# A nanobody on the helical face of an XRE family regulator

The surface this nanobody covers consists of two helical stretches and the loops beside them, with tyrosines and small alanines lying among charged side chains. It belongs to an XRE family transcriptional regulator from an unclassified Chryseobacterium. All structures and binding outcomes here come from computer prediction, not from measurement.

Target sequence: MIKFKLLEARKRRKYTQEYMAAALYMDISNYSRRENGQIKINRKEWQRLAEVLTIPLEQIYESDDEGFLKDQTMDNHTFGNNSSQNISELQKSIEKLVLEMDKLKEEIHHLKSRNRY

Starting nanobody: QVQLVESGGGSVQAGGSLRLSCAASGNISSLKAVGWFRQAPGKEREGVAALDKIISRTYYADSVKGRFTVSLDNAKNTVYLQMNSLKPEDTALYYCAAALIPGQDLEKILENIDYWGQGTQVTVSA

Computed backbone of the complex, before any changes:
Amino acid sequence: MIKFKLLEARKRRKYTQEYMAAALYMDISNYSRRENGQIKINRKEWQRLAEVLTIPLEQIYESDDEGFLKDQTMDNHTFGNNSSQNISELQKSIEKLVLEMDKLKEEIHHLKSRNRY
Amino acid sequence: QVQLVESGGGSVQAGGSLRLSCAASGNISSLKAVGWFRQAPGKEREGVAALDKIISRTYYADSVKGRFTVSLDNAKNTVYLQMNSLKPEDTALYYCAAALIPGQDLEKILENIDYWGQGTQVTVSA
Repeated sequence: MIKFKLLEARKRRKYTQEYMAAALYMDISNYSRRENGQIKINRKEWQRLAEVLTIPLEQIYESDDEGFLKDQTMDNHTFGNNSSQNISELQKSIEKLVLEMDKLKEEIHHLKSRNRY
Repeated sequence: QVQLVESGGGSVQAGGSLRLSCAASGNISSLKAVGWFRQAPGKEREGVAALDKIISRTYYADSVKGRFTVSLDNAKNTVYLQMNSLKPEDTALYYCAAALIPGQDLEKILENIDYWGQGTQVTVSA
């Protein structure tokens, strides 16, 4: 599952994935896979990410062990054709909504903090 | 919380060398970047060299690249600026500086400086 808190924190700092990868002593593709939830982020890596971003760990930490795919696969062994379609549609909808929410929140915060100018 | 103390300034003839030191004390584990800045009479303060402690990368202004070297002694919590092939235009008050937020280049580090030293004078005579 995409690590949205980590991604959002990185973007707020305007850091590239390359910079984050360098901080973890890995190449960009391996970092990107971690941020996108394709590779697990271990505790040591989480701690280093929080240090690089200069924020508390709890503000970026997201568990990989919990997912709605787990519930589907526990009910049966069917691989993801049916479940994958539903999950893919939900992920697209969530991603779209998150992007819109972030855009609106930034506009509201900028307007409120800049009301003197 | 963090104190920065510069030393090693002085007078030297053109072509000479000096080594500046900046000893850091206090809550130094929070520092993510350290650097050197300078201000010549009648000029604005400018970045000279910096070190990102997170990725161990150094940055230099074009005017000093190849002549100056920034380094860090972790055991002494001291950052150094080795200045070689000094020129009269290097004459300035040199400041040690540190940041709580890492940077991706000299400009980004400069934007986030949290602590400044008092400065040490470097004078290079022709």

Numbering is sequential along each chain rather than following an antibody scheme. Every mutation is in the nanobody, and each variant is compared with the parent sequence, the best design up to that point.

## Around the target's Tyr19

What is Asp52Ile likely to do to binding? Likely diminish it. In the parent, Asp52 of CDR2 lies against the target's Tyr19 and hydrogen bonds to it. Isoleucine has no polar side-chain atoms to keep that bond, and the variant finds no reliable binding position.

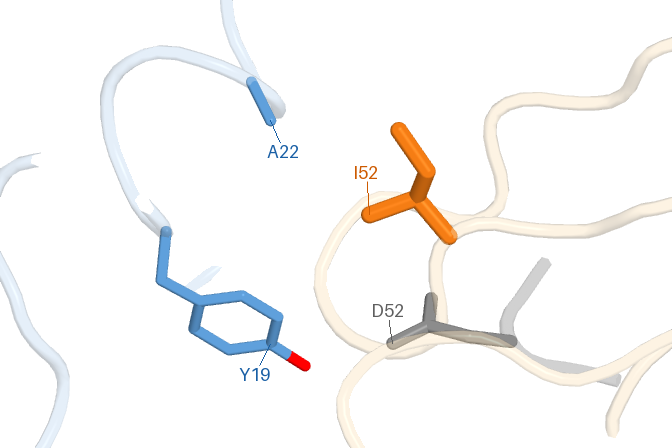
Asp52Ile near the target's Tyr19 and Ala22, with the old side chain gray, the new one orange and target residues blue. These views use one predicted model apiece and draw its polar contacts as dashes; the text follows the consensus of the predictions, so the two can differ.

Does Asp52Ser gain or lose affinity? It is predicted to lose it, again without a convincing placement. Serine can hydrogen bond, but it is shorter and uncharged. Together, the two substitutions suggest that the target's Tyr19 favors the reach and accepting strength of a carboxylate.

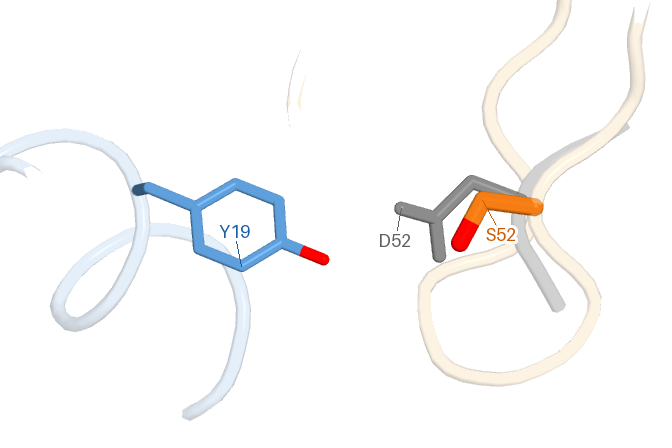
Asp52Ser beside the target's Tyr19.

Is it true that Gln104Glu would leave binding unaffected? Yes, essentially, according to the prediction. Gln104 in CDR3 hydrogen bonds to the target backbone at Lys14 and Thr16 and rests against Tyr15 and Tyr19. Glutamate gives up Lys14 and Tyr15, keeps the rest, and adds a bond to the Thr16 side chain. The trade appears even, and the parent stays.

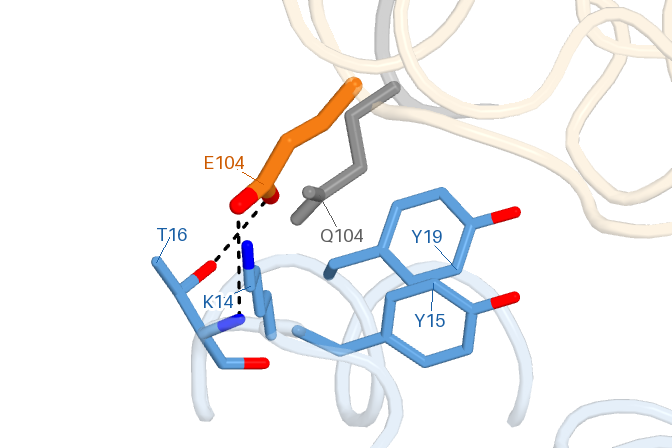
Gln104Glu with the target's Lys14, Tyr15, Thr16 and Tyr19.

How is Gln104Phe likely to affect binding? It likely weakens it, and the modelled complex becomes uncertain. A ring might seem a good neighbor for the target's tyrosines, but it cannot make the backbone hydrogen bonding that both glutamine and glutamate supply.

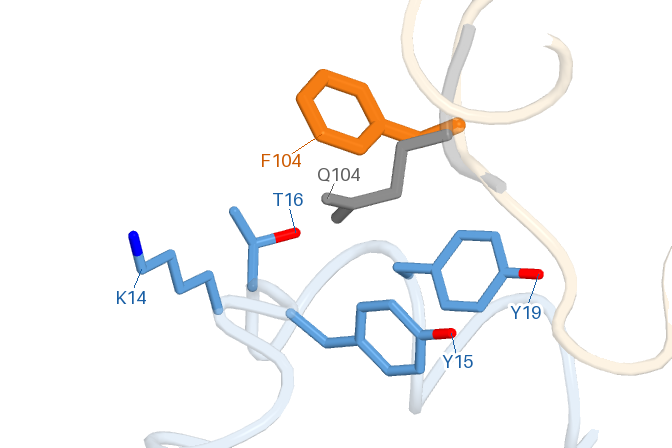
Gln104Phe laid onto the earlier pose, near the target's Lys14, Tyr15, Thr16 and Tyr19.

Does Ile55Tyr/Pro102Trp/Gln104Asn/Lys108Trp gain or lose affinity? It loses predicted affinity and has no dependable pose. In the parent, Ile55 covers the target's Tyr19, Ala22 and Ala23, Pro102 touches Tyr15 and bonds to it through its own backbone, and Lys108 has no steady partner. The added rings may crowd the interface, and asparagine may fall short of glutamine's partners, but no single mutation can be blamed.

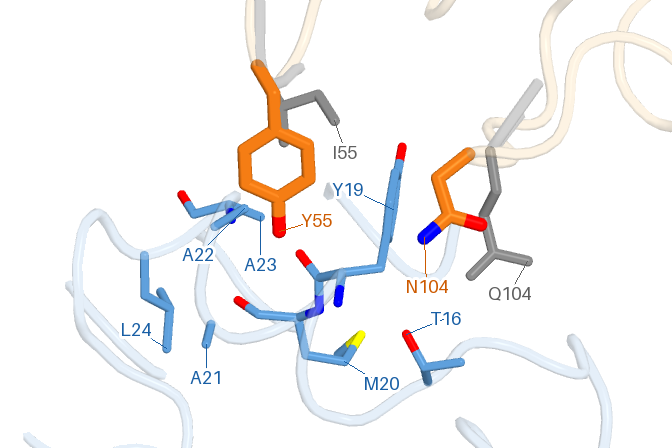
Gln104Asn and Ile55Tyr laid onto the earlier pose, with target residues including Thr16, Tyr19, Ala22 and Ala23.

## Along the target's Arg48 to Thr54

Would Ile54Trp leave binding unaffected? No, predicted binding drops. Ile54 in CDR2 sits against the target's Val52, while its backbone hydrogen bonds to Arg48. The variant cannot be placed with confidence, perhaps because the large indole pushes that backbone away.

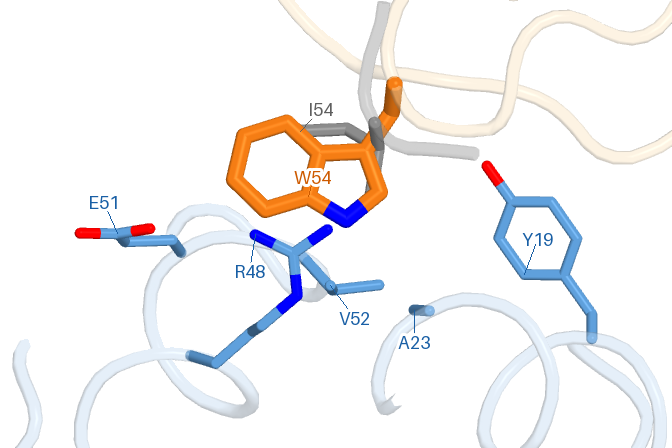
Ile54Trp among the target's Tyr19, Ala23, Arg48, Glu51 and Val52.

What is Lys32Tyr likely to do to binding? Likely reduce it, with no clear docking position remaining. Lys32 in CDR1 only grazes the target's Glu51 and Thr54, so its contacts explain little. A flexible, positive side chain may simply suit the acidic Glu51 better than a stiff ring does.

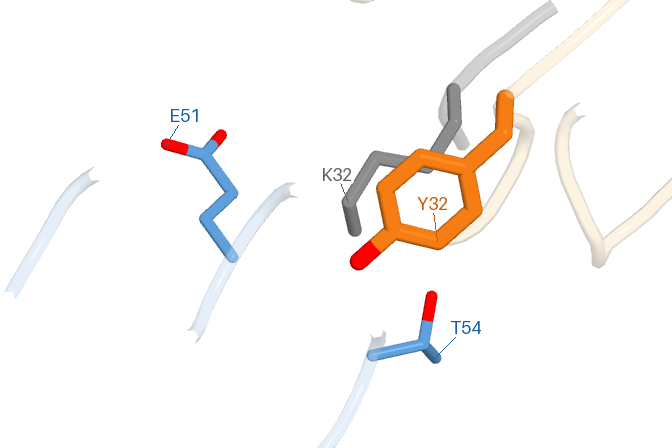
Lys32Tyr near the target's Glu51 and Thr54.

## Across the CDR2 and CDR3 loops

Does Ile55Val/Ser56Asp/Ile101Leu/Gly103Pro gain or lose affinity? Neither; predicted affinity is conserved, and the parent stays. Val55 covers the same target residues as isoleucine, position 56 still has no steady partner, and Pro103 skims the target's Tyr19 as glycine does. Leu101 settles against the target's Arg13 and Thr54, where isoleucine only brushes Arg13 and Tyr15. Individual gains and losses could be cancelling.

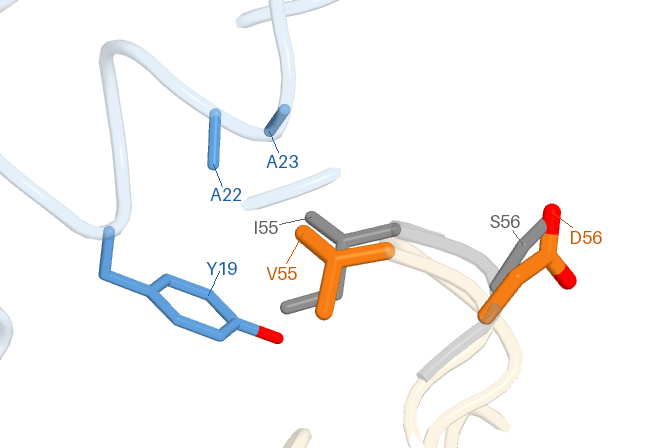
Ile55Val and Ser56Asp, with the target's Tyr19, Ala22 and Ala23.

Is it true that Gly103Lys would make no difference? Yes, modelled binding is about the same. A faint contact with the target's Tyr19 gives way to a faint one with Arg13, so the added side chain seems to find little to hold.

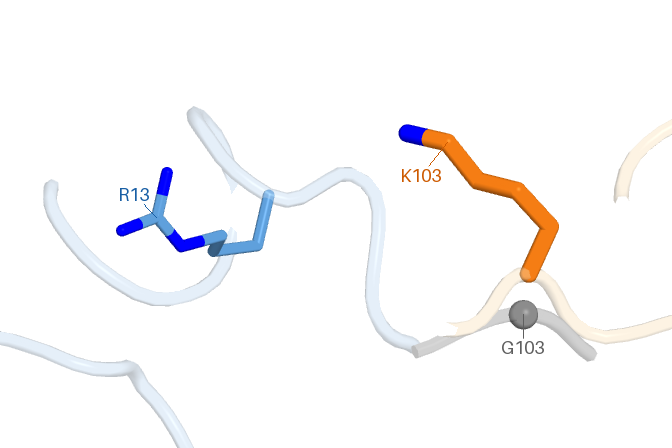
Gly103Lys near the target's Arg13, with the old binder laid onto the new pose.

What should we expect from Ile55Phe? Likely weaker binding, and the pose is no longer trustworthy. Isoleucine and valine both fit against the target's Tyr19, Ala22 and Ala23. Alanines leave a partner close to the helix backbone, probably with too little room for a ring, which also fits the earlier variant containing Tyr55.

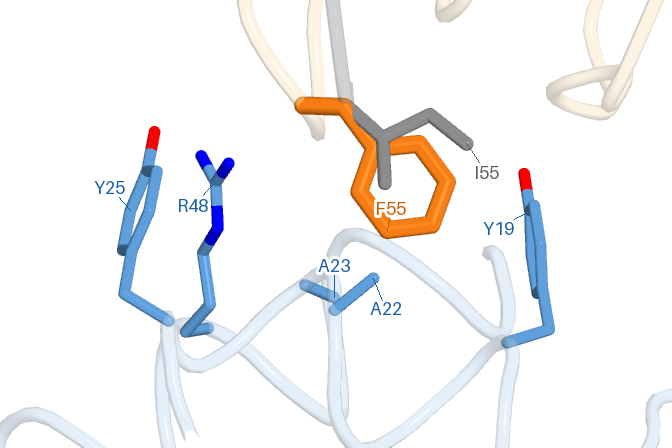
Ile55Phe with the target's Tyr19, Ala22, Ala23, Tyr25 and Arg48.

Does Leu100Phe gain or lose affinity? Neither, in the prediction. Both side chains make only glancing contact with the target's Thr54, so the extra bulk seems to be accommodated without being used.

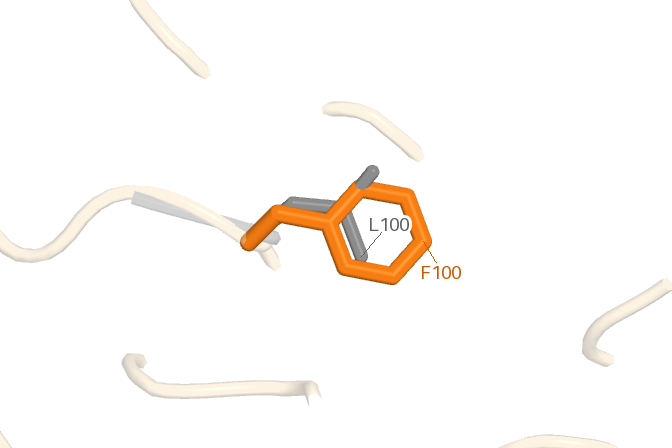
Leu100Phe, with the old binder laid onto the new pose and no target residue close enough to draw.

## CDR3 beside the target's Arg13

Would Ile101Leu alone leave binding unaffected? No, predicted binding rises, and this variant becomes the parent sequence. Light contact with the target's Arg13 and Tyr15 becomes firm packing against Arg13 and Thr54. Leucine branches one carbon farther out than isoleucine, which may help it meet their nonpolar portions. The earlier combination containing Leu101 shows no net gain, so its other mutations may mask the benefit.

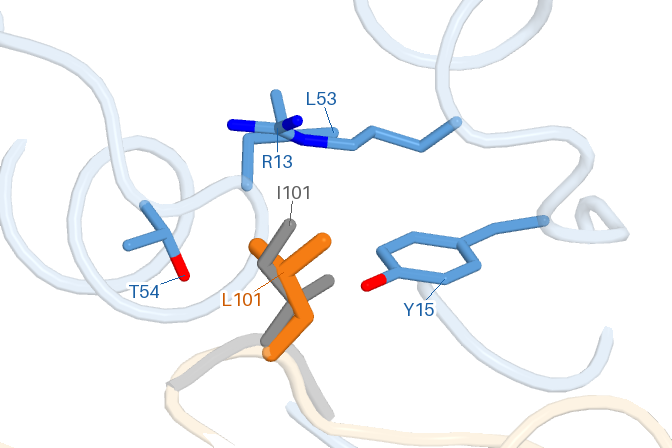
Ile101Leu with the target's Arg13, Tyr15, Leu53 and Thr54, the old binder laid onto the new pose.

What is Lys108Gln likely to do to binding? Likely enhance it, and by a large margin. In the current parent, Lys108 just reaches the target's Lys14. Glutamine hydrogen bonds to the backbone of the target's Arg13 and lies against Tyr15, while the nanobody's Ile54 picks up contact with Tyr19. Removing a positive charge beside this basic stretch probably helps too. Gln108 joins Leu101 in the parent sequence.

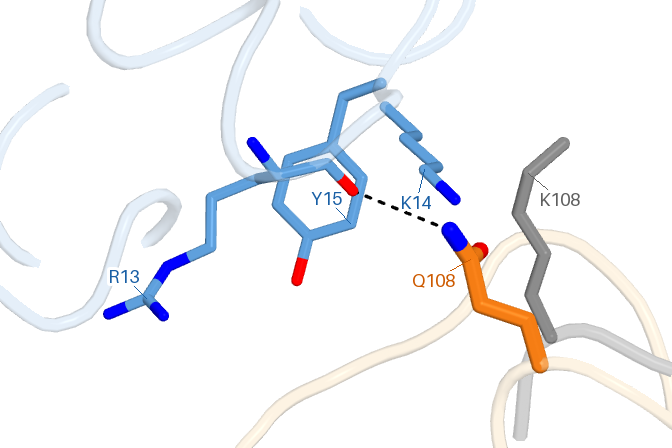
Lys108Gln beside the target's Arg13, Lys14 and Tyr15.

## The periphery and the alanine patch

Does Ser56Asp alone gain or lose affinity? Neither; computed affinity holds level. Serine and aspartate both lack a lasting contact with the target, so the new charge has no evident partner, and the parent stays.

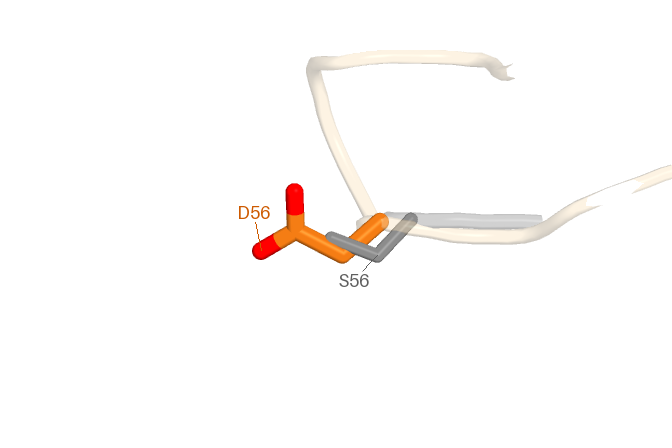
Ser56Asp, with no target residue close enough to draw.

Is it true that Glu111Ala would leave binding unaffected? Yes, it is predicted to change little. This CDR3 position does not steadily engage the target with either side chain, and the mutation is not kept.

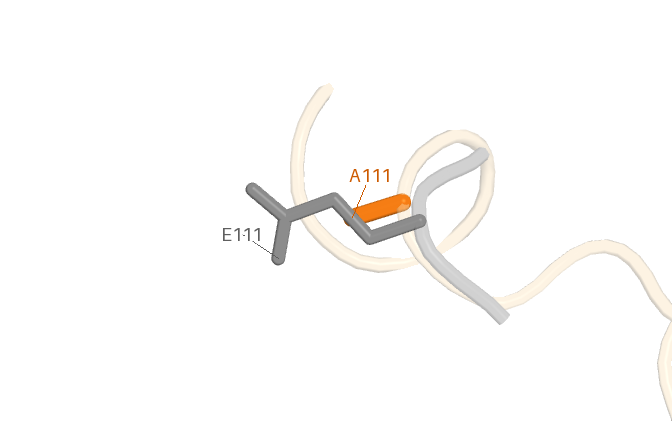
Glu111Ala, with no target residue close enough to draw.

What is Leu31Ile/Ile55Thr/Leu100Glu/Glu111Ala likely to do to binding? Likely improve it, and the whole set is carried forward. Thr55, branched and compact like valine, keeps isoleucine's contacts with the target's Tyr19, Ala22 and Ala23. Positions 31 and 111 still have no steady partners, and Glu100 grazes the target's Thr54 as leucine does.

The contact changes lie elsewhere: the nanobody's Arg57 forms a salt bridge with the target's Glu18, while Ile54 loses its packing against the target's Tyr19 and Pro102 its packing against Tyr15. A small shift in seating could explain this, but no one mutation can take the credit.

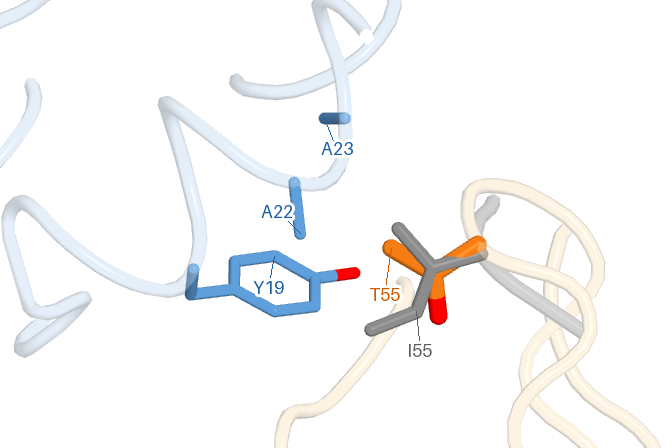
Ile55Thr against the target's Tyr19, Ala22 and Ala23.

## What this target wants

The best design carries Leu31Ile/Ile55Thr/Leu100Glu/Ile101Leu/Lys108Gln/Glu111Ala. It is predicted to bind far better than the starting nanobody, with a confidently modelled interface.

Final nanobody: QVQLVESGGGSVQAGGSLRLSCAASGNISSIKAVGWFRQAPGKEREGVAALDKITSRTYYADSVKGRFTVSLDNAKNTVYLQMNSLKPEDTALYYCAAAELPGQDLEQILANIDYWGQGTQVTVSA

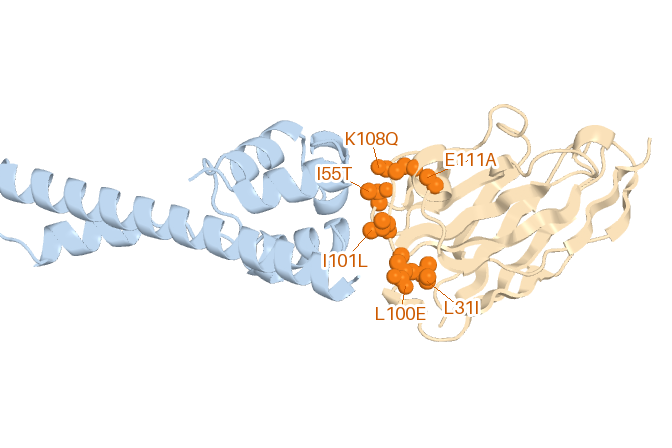
The whole final complex, with the target pale blue, the nanobody pale orange and side chains that differ from the start as orange spheres.

In CDR2, the predictions favor Asp52 hydrogen bonding to the target's Tyr19, and compact, branched side chains on either side of the target's Ala23: isoleucine at 54, and threonine, valine or isoleucine at 55. Arg57 pairs with the target's Glu18, though its contribution is not tested alone. In CDR1, they favor keeping Lys32, which in the final model hydrogen bonds to the target's Thr54 and Glu51 backbone.

In CDR3, they favor leucine at 101 against the target's Arg13 and Thr54, Pro102 with its backbone bond to Tyr15, and polar side chains that reach the target's backbone from Arg13 to Thr16: glutamine or glutamate at 104, and glutamine rather than lysine at 108.

Nanobody positions 56, 100, 103 and 111 tolerate the substitutions tried. The predictions argue against losing the carboxylate at 52, and against aromatic rings at 32, 54, 55 and 104.